# Fitting a nanobody to a winged helix domain

A surface that mixes hydrocarbon, charge and exposed backbone poses an awkward chemical problem: a binder must cover its greasy parts without stripping water from polar groups that then find no partner. The target here, a bacterial ArnR1-like winged helix-turn-helix domain-containing protein, offered such a surface. All structures and binding effects described below were computed, and none was measured.

Target sequence: MSFENAARHNAAVRGYILRMLVRGYRGALAVRRISNDLVRNSMVTDPDIWEPLKYLYDMGFIEFTDKSVTPDKAYTRDGVARLTTKGVRFIENGGDTESGIDL

Starting nanobody sequence: QVQLQESGGGLVQAGGSLRLSCAASGTISRFDIMGWYRQAPGKQREWVAGITSFGDTDYADFVKGRFTISRDNAKNTVFLQMNSLKPEDTAVYYCNRSGLLSPEPLDPWGKGTQVTVSS

A model of the two together, with the target as the first chain:
Amino acid sequence: MSFENAARHNAAVRGYILRMLVRGYRGALAVRRISNDLVRNSMVTDPDIWEPLKYLYDMGFIEFTDKSVTPDKAYTRDGVARLTTKGVRFIENGGDTESGIDL
Amino acid sequence: QVQLQESGGGLVQAGGSLRLSCAASGTISRFDIMGWYRQAPGKQREWVAGITSFGDTDYADFVKGRFTISRDNAKNTVFLQMNSLKPEDTAVYYCNRSGLLSPEPLDPWGKGTQVTVSS
Repeated sequence: MSFENAARHNAAVRGYILRMLVRGYRGALAVRRISNDLVRNSMVTDPDIWEPLKYLYDMGFIEFTDKSVTPDKAYTRDGVARLTTKGVRFIENGGDTESGIDL
Repeated sequence: QVQLQESGGGLVQAGGSLRLSCAASGTISRFDIMGWYRQAPGKQREWVAGITSFGDTDYADFVKGRFTISRDNAKNTVFLQMNSLKPEDTAVYYCNRSGLLSPEPLDPWGKGTQVTVSS
């Protein structure tokens, strides 16, 4: 039971991050701003959102403006996440049911 | 295809203010960024300010703190409030749109609107 609930929750968090980024200038937002919004909306409890960031990064949907920043350091290093062209196309196409992302 | 029409330019003394308008005909995607540009005589056109459909903004350093970009999505209109104007701000001002990730304009440039700031 909890495995299916965790998968739906993870997909929702990942989708929410992408929807936030598309609102940012040039598809970019500070990771702390993303984290604060997720915490405020009770979507995460841990403000260090490295796991959903890593998922989106590994899928090629986001990058960081500072290339030395990785998902595991992004929150603590005040990273700025940005959509890639692949990420924008994924959102424009309405997502993919097998992606693990609930847009 | 979107057609953009600039208005609101004029002659103003240094230190004065002007408000430019950019009316759009056609559909603007929620992923598009609207921007203001300017071109002074003998110079290349340069970016001034930009705004997303959700209201996030960015500004060129030379206008930061003096100009404010805004938009009215219901009227499909973008504005540039220009305060503390300087003679160096004298230029033809243009609006255009670009995609979310790239500053490359998506539409042909319009006629623009002339701003002249006297000393």

Residues are numbered sequentially along each chain, without an antibody numbering scheme. The site comprised the target's G24–G27 loop, the helical V22 and R23 just before it, the strand residue L83, and a helix bearing T85, V88 and E92. The nanobody met it with all three binding loops, CDR1, CDR2 and CDR3. Each trial mutated the current lead, meaning the best design so far, and was compared with it. Mutations always refer to the binder.

## Trial 1: T52S and S102P

In CDR2, T52 packed against the target's Y25, while S102 in CDR3 made a backbone hydrogen bond to the target's R26. With serine and proline in their places, predicted affinity fell. No reliable pose emerged, but proline lacks an amide hydrogen and restricts the backbone, so it may have disturbed that bond.

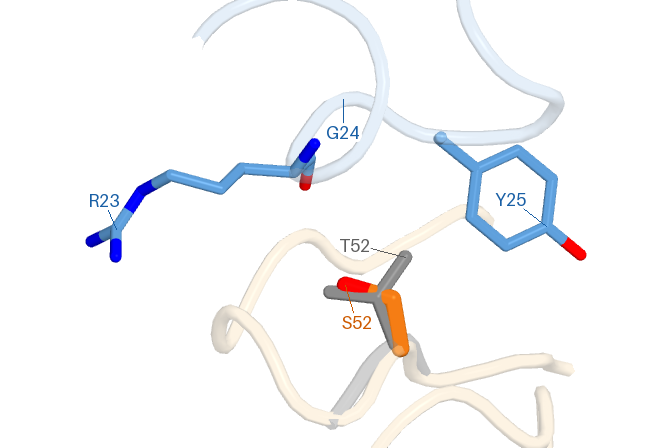
T52S overlaid on the earlier pose near target R23, G24 and Y25, with the old side chain gray, the new one orange and target residues blue. Here and below, any dashes link polar atoms that lie close in one sampled model; the discussion ignores those that don't recur across predictions.

## Trial 2: F54Y, D58E and S102L

The CDR2 residues F54 and D58 rested on the target's R23 and Y25, respectively, and S102 bonded to R26. Enlarging all three gave a design that ranked lower. Its placement was uncertain; crowding was plausible but could not be traced to one mutation.

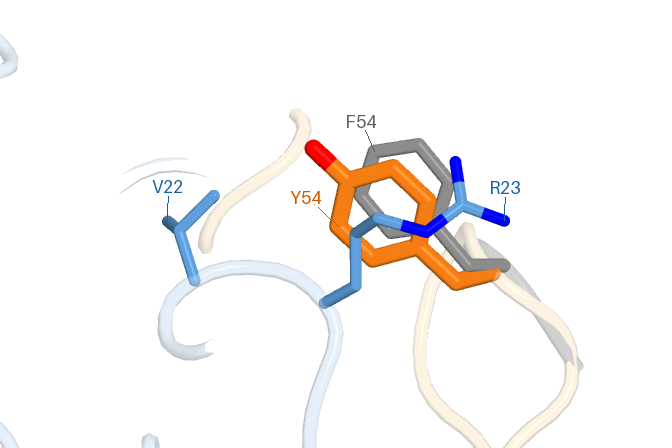
F54Y overlaid on the earlier pose beside target V22 and R23.

## Trial 3: T52V, F54V and S98D

Valines replaced T52, on the target's Y25, and F54, on R23, while aspartate replaced CDR3's S98, which hydrogen-bonded to R26. Computed binding went down, and the variant could not be positioned reliably. Losing a broad ring or either hydroxyl could have contributed.

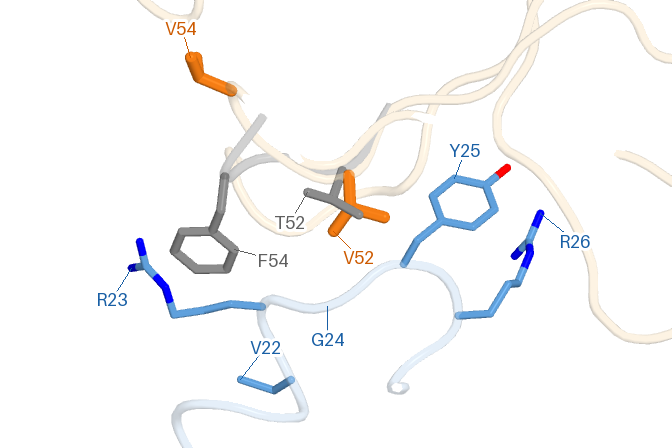
F54V and T52V overlaid on the earlier pose along target V22 to R26.

## Trial 4: T52L and S98Q

Longer side chains replaced T52 and S98, the partners of the target's Y25 and R26. The result was expected to be a weaker binder. Its contacts remained unresolved, though either residue might have outgrown the space beside the target loop.

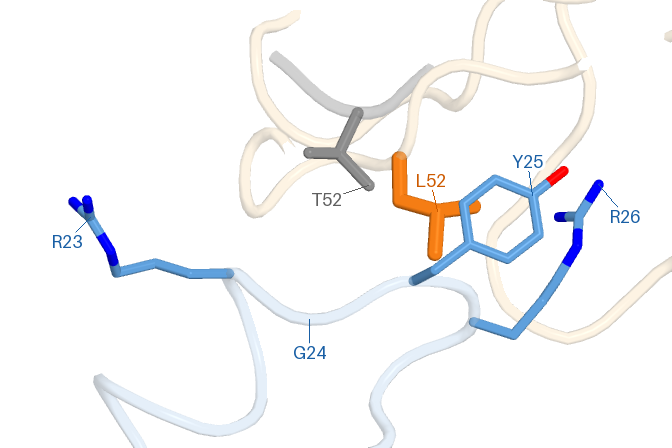
T52L overlaid on the earlier pose near target R23 to R26.

## Trial 5: L101G

L101 in CDR3 lay across the target's L83, T84, T85 and V88. When glycine removed its side chain, the modelled interface deteriorated and no dependable pose remained. The likely costs were lost packing and a floppier loop, which is harder to order on binding.

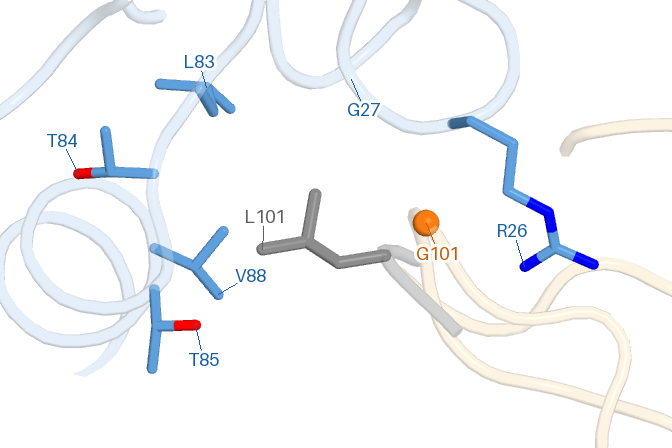
L101G overlaid on the earlier pose by target L83, T84, T85 and V88.

## Trial 6: S98R

Arginine alone replaced S98, a hydrogen-bond partner of the target's R26. Predicted affinity dropped. Although the geometry was uncertain, a long, positive side chain next to another arginine could have brought both crowding and repulsion.

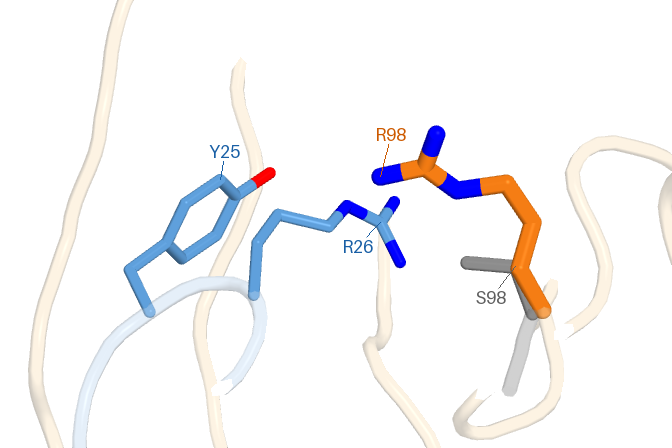
S98R overlaid on the earlier pose beside target Y25 and R26.

## Trial 7: G50L and L101E

G50 in CDR2 only grazed the target's Y25, whereas L101 covered L83, T84, T85 and V88. The leucine and glutamate variant ranked lower and lacked a trustworthy pose. Leucine may not have fitted where glycine had been, and its effect could not be separated from that of the new charge.

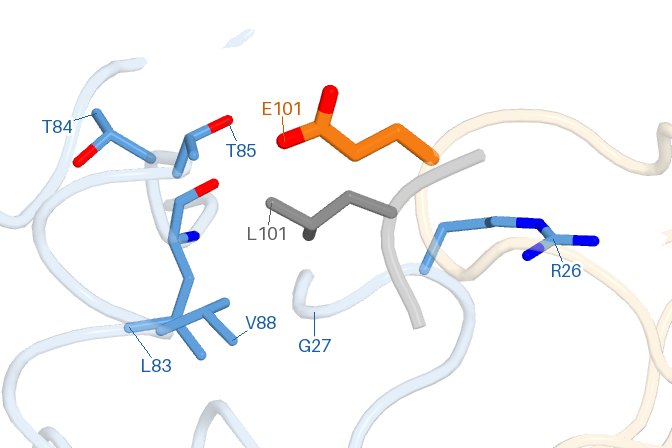
L101E overlaid on the earlier pose near target L83, T84, T85 and V88.

## Trial 8: F54W, L101Q and P103W

Tryptophans replaced F54, on the target's R23, and CDR3's P103, which brushed R26; glutamine replaced L101 on the patch around V88. Computed binding declined. With no clear arrangement to inspect, the bulky rings and the loss of proline's rigidity were only suspects.

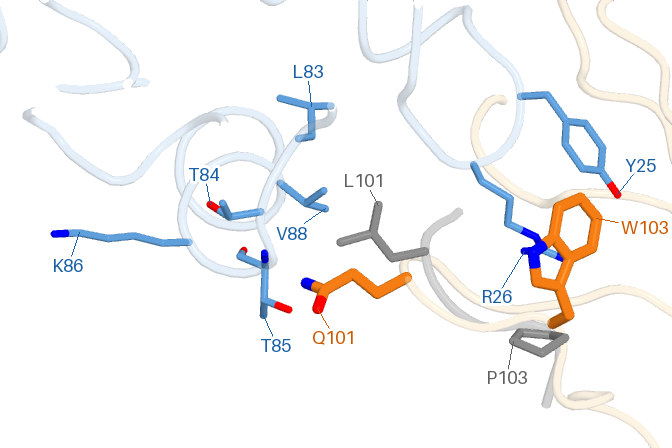
L101Q and P103W overlaid on the earlier pose near target R26, T85 and V88.

## Trial 9: D58L

D58 packed against the target's Y25 and was exchanged for leucine, similarly branched but nonpolar. The design was expected to bind more weakly, and its position was poorly defined. Aspartate's polarity may have mattered near this arginine-rich surface, even though its contact was one of packing.

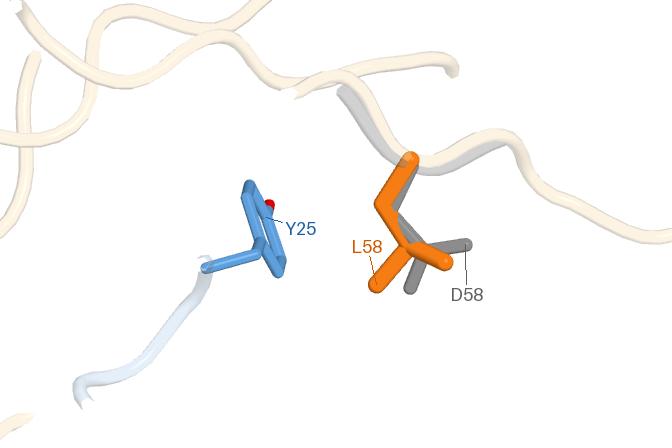
D58L overlaid on the earlier pose beside target Y25.

## Trial 10: F54E and L100Q

F54 leaned on the target's R23, while CDR3's L100 packed against V22, R26 and G27 and bonded to R26 through its backbone. Making both polar lowered predicted affinity. No pose was convincing, but any attraction between glutamate and R23 apparently failed to repay the lost hydrophobic surface.

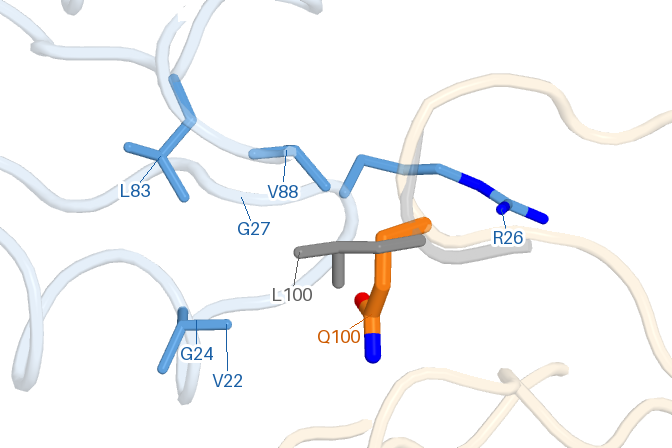
L100Q overlaid on the earlier pose near target V22, R26 and G27.

## Trial 11: F31Y

F31 in CDR1 packed against the target's V22 and E92, and tyrosine added a hydroxyl to its ring. Predicted affinity rose, making this variant the current lead. Y31 kept the same partners, so the contacts did not explain the gain. A ring with a polar tip may simply have suited the border between a valine and a glutamate.

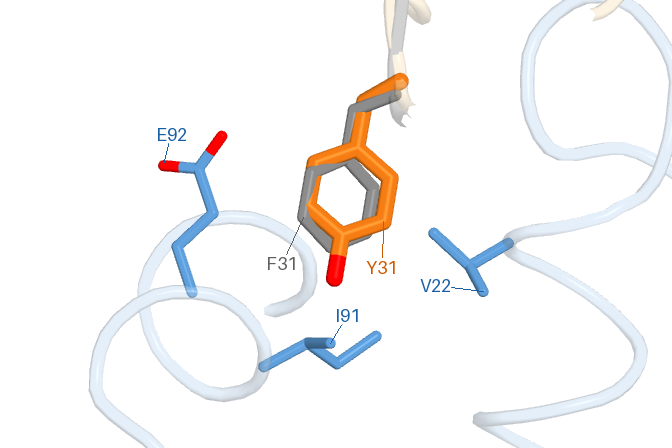
F31Y beside target V22, I91 and E92.

## Trial 12: T52A and D58E

T52 and D58 both touched the target's Y25; one was shortened and the other lengthened. The design ranked far lower, with no secure pose. Reshaping two contacts with the same ring may have unsettled CDR2, though neither change was tested alone.

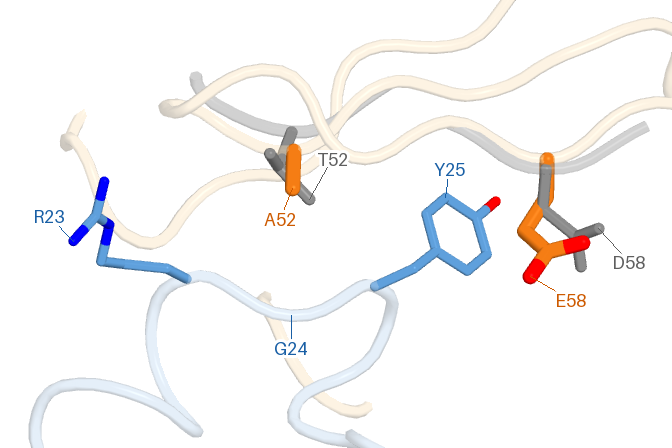
T52A and D58E near target R23, G24 and Y25.

## Trial 13: T52N, T57N and L100M

Asparagines replaced T52, which packed on the target's Y25, and its CDR2 neighbour T57, which scarcely reached it. Methionine replaced L100 against V22, R26 and G27. The modelled interface improved, and all three mutations joined Y31 in the current lead.

N52 now hydrogen-bonded to the backbone of the target's R23 and G24, while N57 remained peripheral and M100 preserved leucine's contacts, including the backbone bond. The binder's F54 also gained packing on V22, and its D56 on Y25. Asparagine's amide plausibly reached backbone groups that the other residues tried at 52 could not satisfy, but the credit belonged to the set.

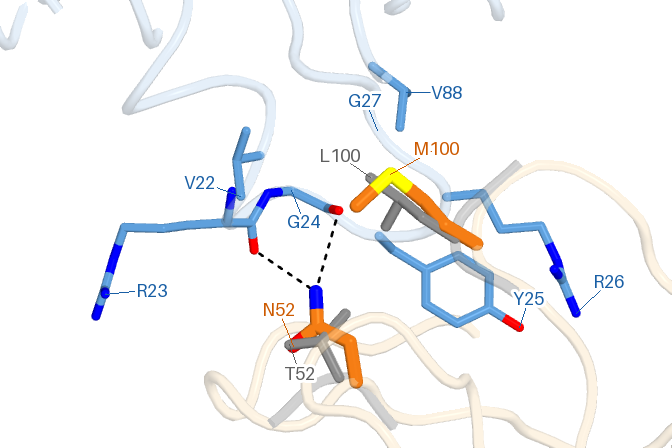
L100M and T52N against target V22 to G27 and V88.

## Trial 14: I33Y and F54W

I33 in CDR1 packed against the target's Y25 and R26, and F54 now covered V22 and R23. With larger, aromatic replacements, computed binding went down sharply. The complex could not be modelled with confidence; excess bulk may have held the nanobody away from the loop.

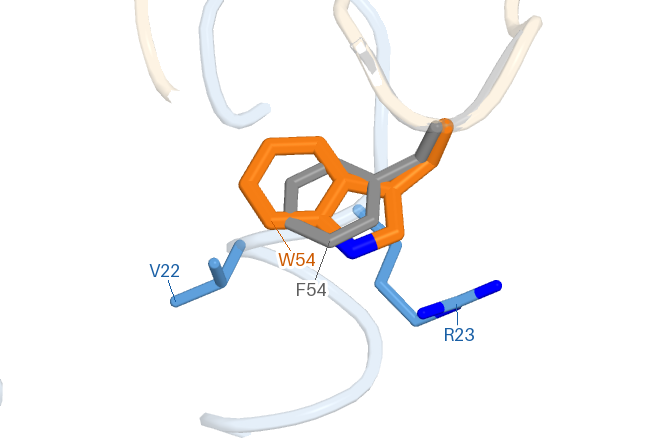
F54W overlaid on the earlier pose beside target V22 and R23.

## Trial 15: S98D

This time aspartate was the only change, replacing the serine that hydrogen-bonded to the target's R26. Predicted affinity fell steeply, and no well-defined pose supported a salt bridge. Together with the arginine and glutamine variants, this suggested that a small, neutral side chain mattered more here than complementary charge.

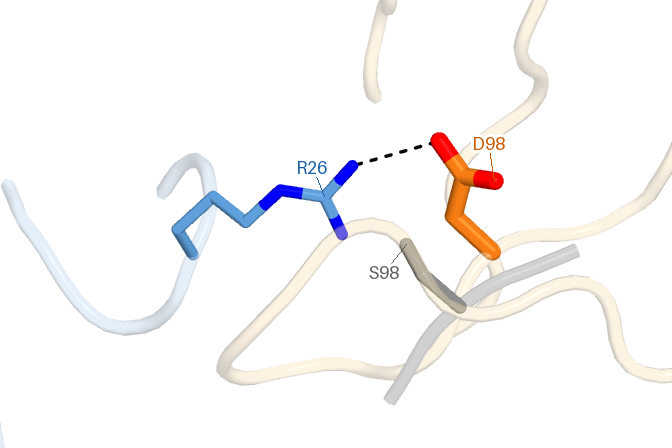
S98D beside target R26.

## Trial 16: G50V, D56V and M100Y

Valines replaced G50, at the fringe of the target's Y25, and D56, which packed on G24 and Y25, bonded to Y25's backbone and formed a salt bridge with the target's R33. Tyrosine replaced M100 against V22, R26 and G27. This design was expected to be a much weaker binder. Its pose was indeterminate, but valine could not reproduce aspartate's polar bonds, and the other mutations added bulk.

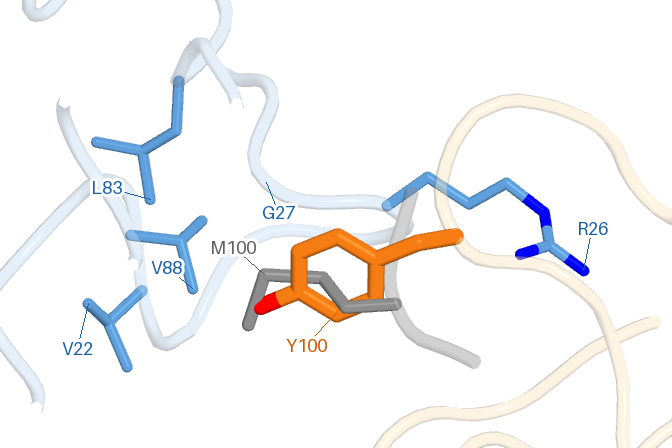
M100Y overlaid on the earlier pose near target V22, R26 and G27.

## Trial 17: Y31L and M100E

Y31, on the target's V22 and E92, became leucine, and M100, on V22, R26 and G27, became glutamate. The modelled interface deteriorated markedly, leaving no credible pose. Losing the ring, placing a charge against V22, or both could have been responsible.

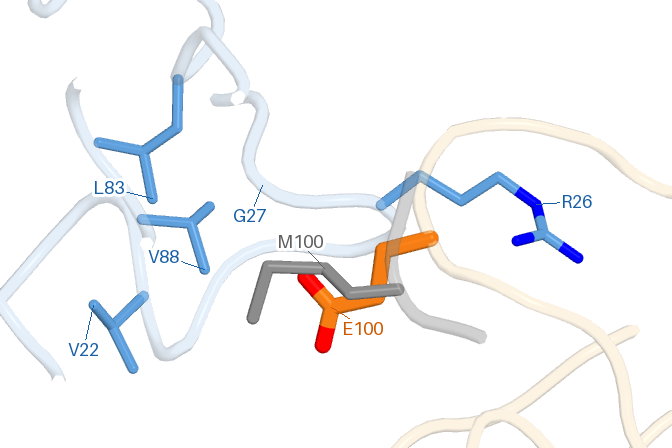
M100E overlaid on the earlier pose near target V22, R26 and G27.

## Trial 18: N52L and M100A

Leucine replaced N52, which bonded to the target backbone at R23 and G24, and alanine replaced M100 against V22, R26 and G27. The variant ranked much lower and could not be placed with any certainty. It probably suffered because leucine's side chain cannot hydrogen-bond, because alanine fills little space, or for both reasons.

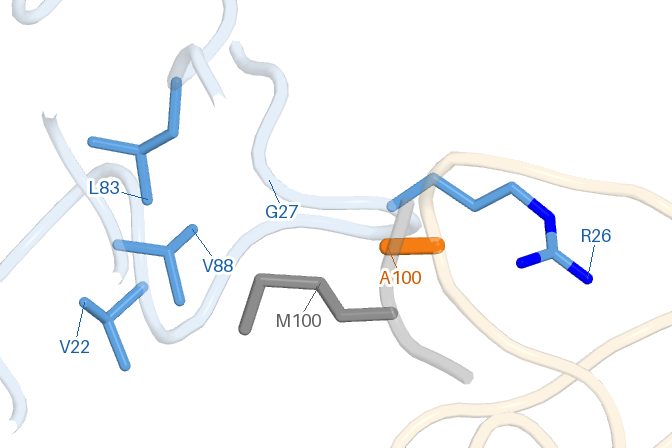
M100A overlaid on the earlier pose near target V22, R26 and G27.

## Trial 19: G99R and L101E

G99 in CDR3 made a backbone hydrogen bond to the target's R26, and L101 by now packed on T84, T85 and V88. With arginine and glutamate in these positions, computed binding went up, and both were carried forward.

R99 retained the backbone bond and added a salt bridge to the target's E92. E101 still packed against T85 and V88, presumably through its methylene groups, which glycine had lacked. M100 gained contact with V88 and lost G27. The salt bridge was a plausible source of the gain, but neither mutation was isolated. L101E had also appeared in the lower-ranked trial 7, so its value may have depended on the accompanying changes.

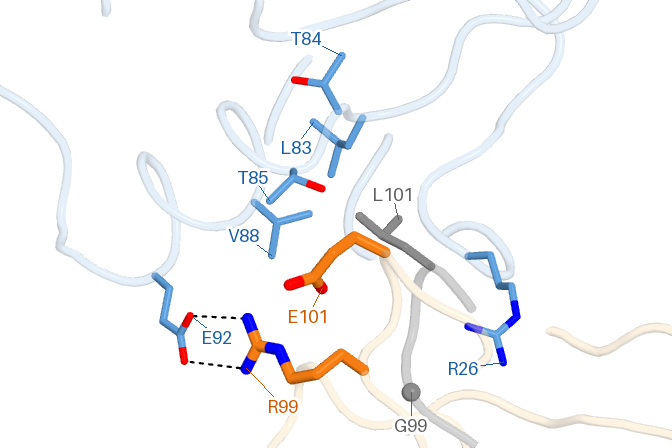
L101E and G99R near target R26, T85, V88 and E92.

## What the target wants from a binder

The design from trial 19 was the best overall, carrying F31Y, T52N, T57N, G99R, L100M and L101E. It ranked far above the starting nanobody and had a confidently predicted interface.

Final nanobody sequence: QVQLQESGGGLVQAGGSLRLSCAASGTISRYDIMGWYRQAPGKQREWVAGINSFGDNDYADFVKGRFTISRDNAKNTVFLQMNSLKPEDTAVYYCNRSRMESPEPLDPWGKGTQVTVSS

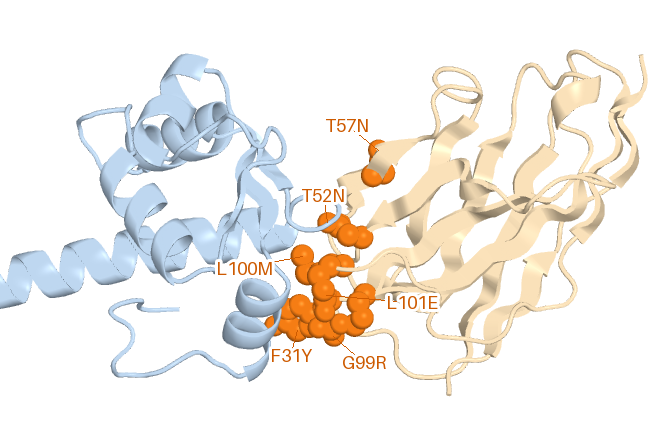
The final complex, with the target pale blue, the binder pale orange and side chains that differ from the start as orange spheres.

The predictions favored a close fit around the target's R23–R26 segment. R26 engaged the backbone of binder residues 99, 100 and 102, along with the small, neutral S98, and was flanked by I33. In CDR2, the amide of N52 and the carboxylate of D56 suited the exposed target backbone, while D56 and D58 packed against Y25.

Around this polar centre, the predictions favored phenylalanine at binder position 54, against the target's V22 and R23, and methionine or leucine at 100, against V22 and R26. The target's E92 was met by tyrosine at 31 and arginine at 99. Position 101 appeared to need a side chain that reached T85 and V88, with glutamate acceptable in the final context.

The predictions argued against charge at 98, glycine at 101 and leucine at 58, each tested alone. More tentatively, because they came in combinations, they disfavored added bulk at 33, 50, 54 and 102–103, nonpolar residues at 52 and 56, and small, polar or aromatic residues at 100. A nearby target charge was not enough to justify its opposite on the binder: the favored designs preserved their packing and their hydrogen bonds to the target loop.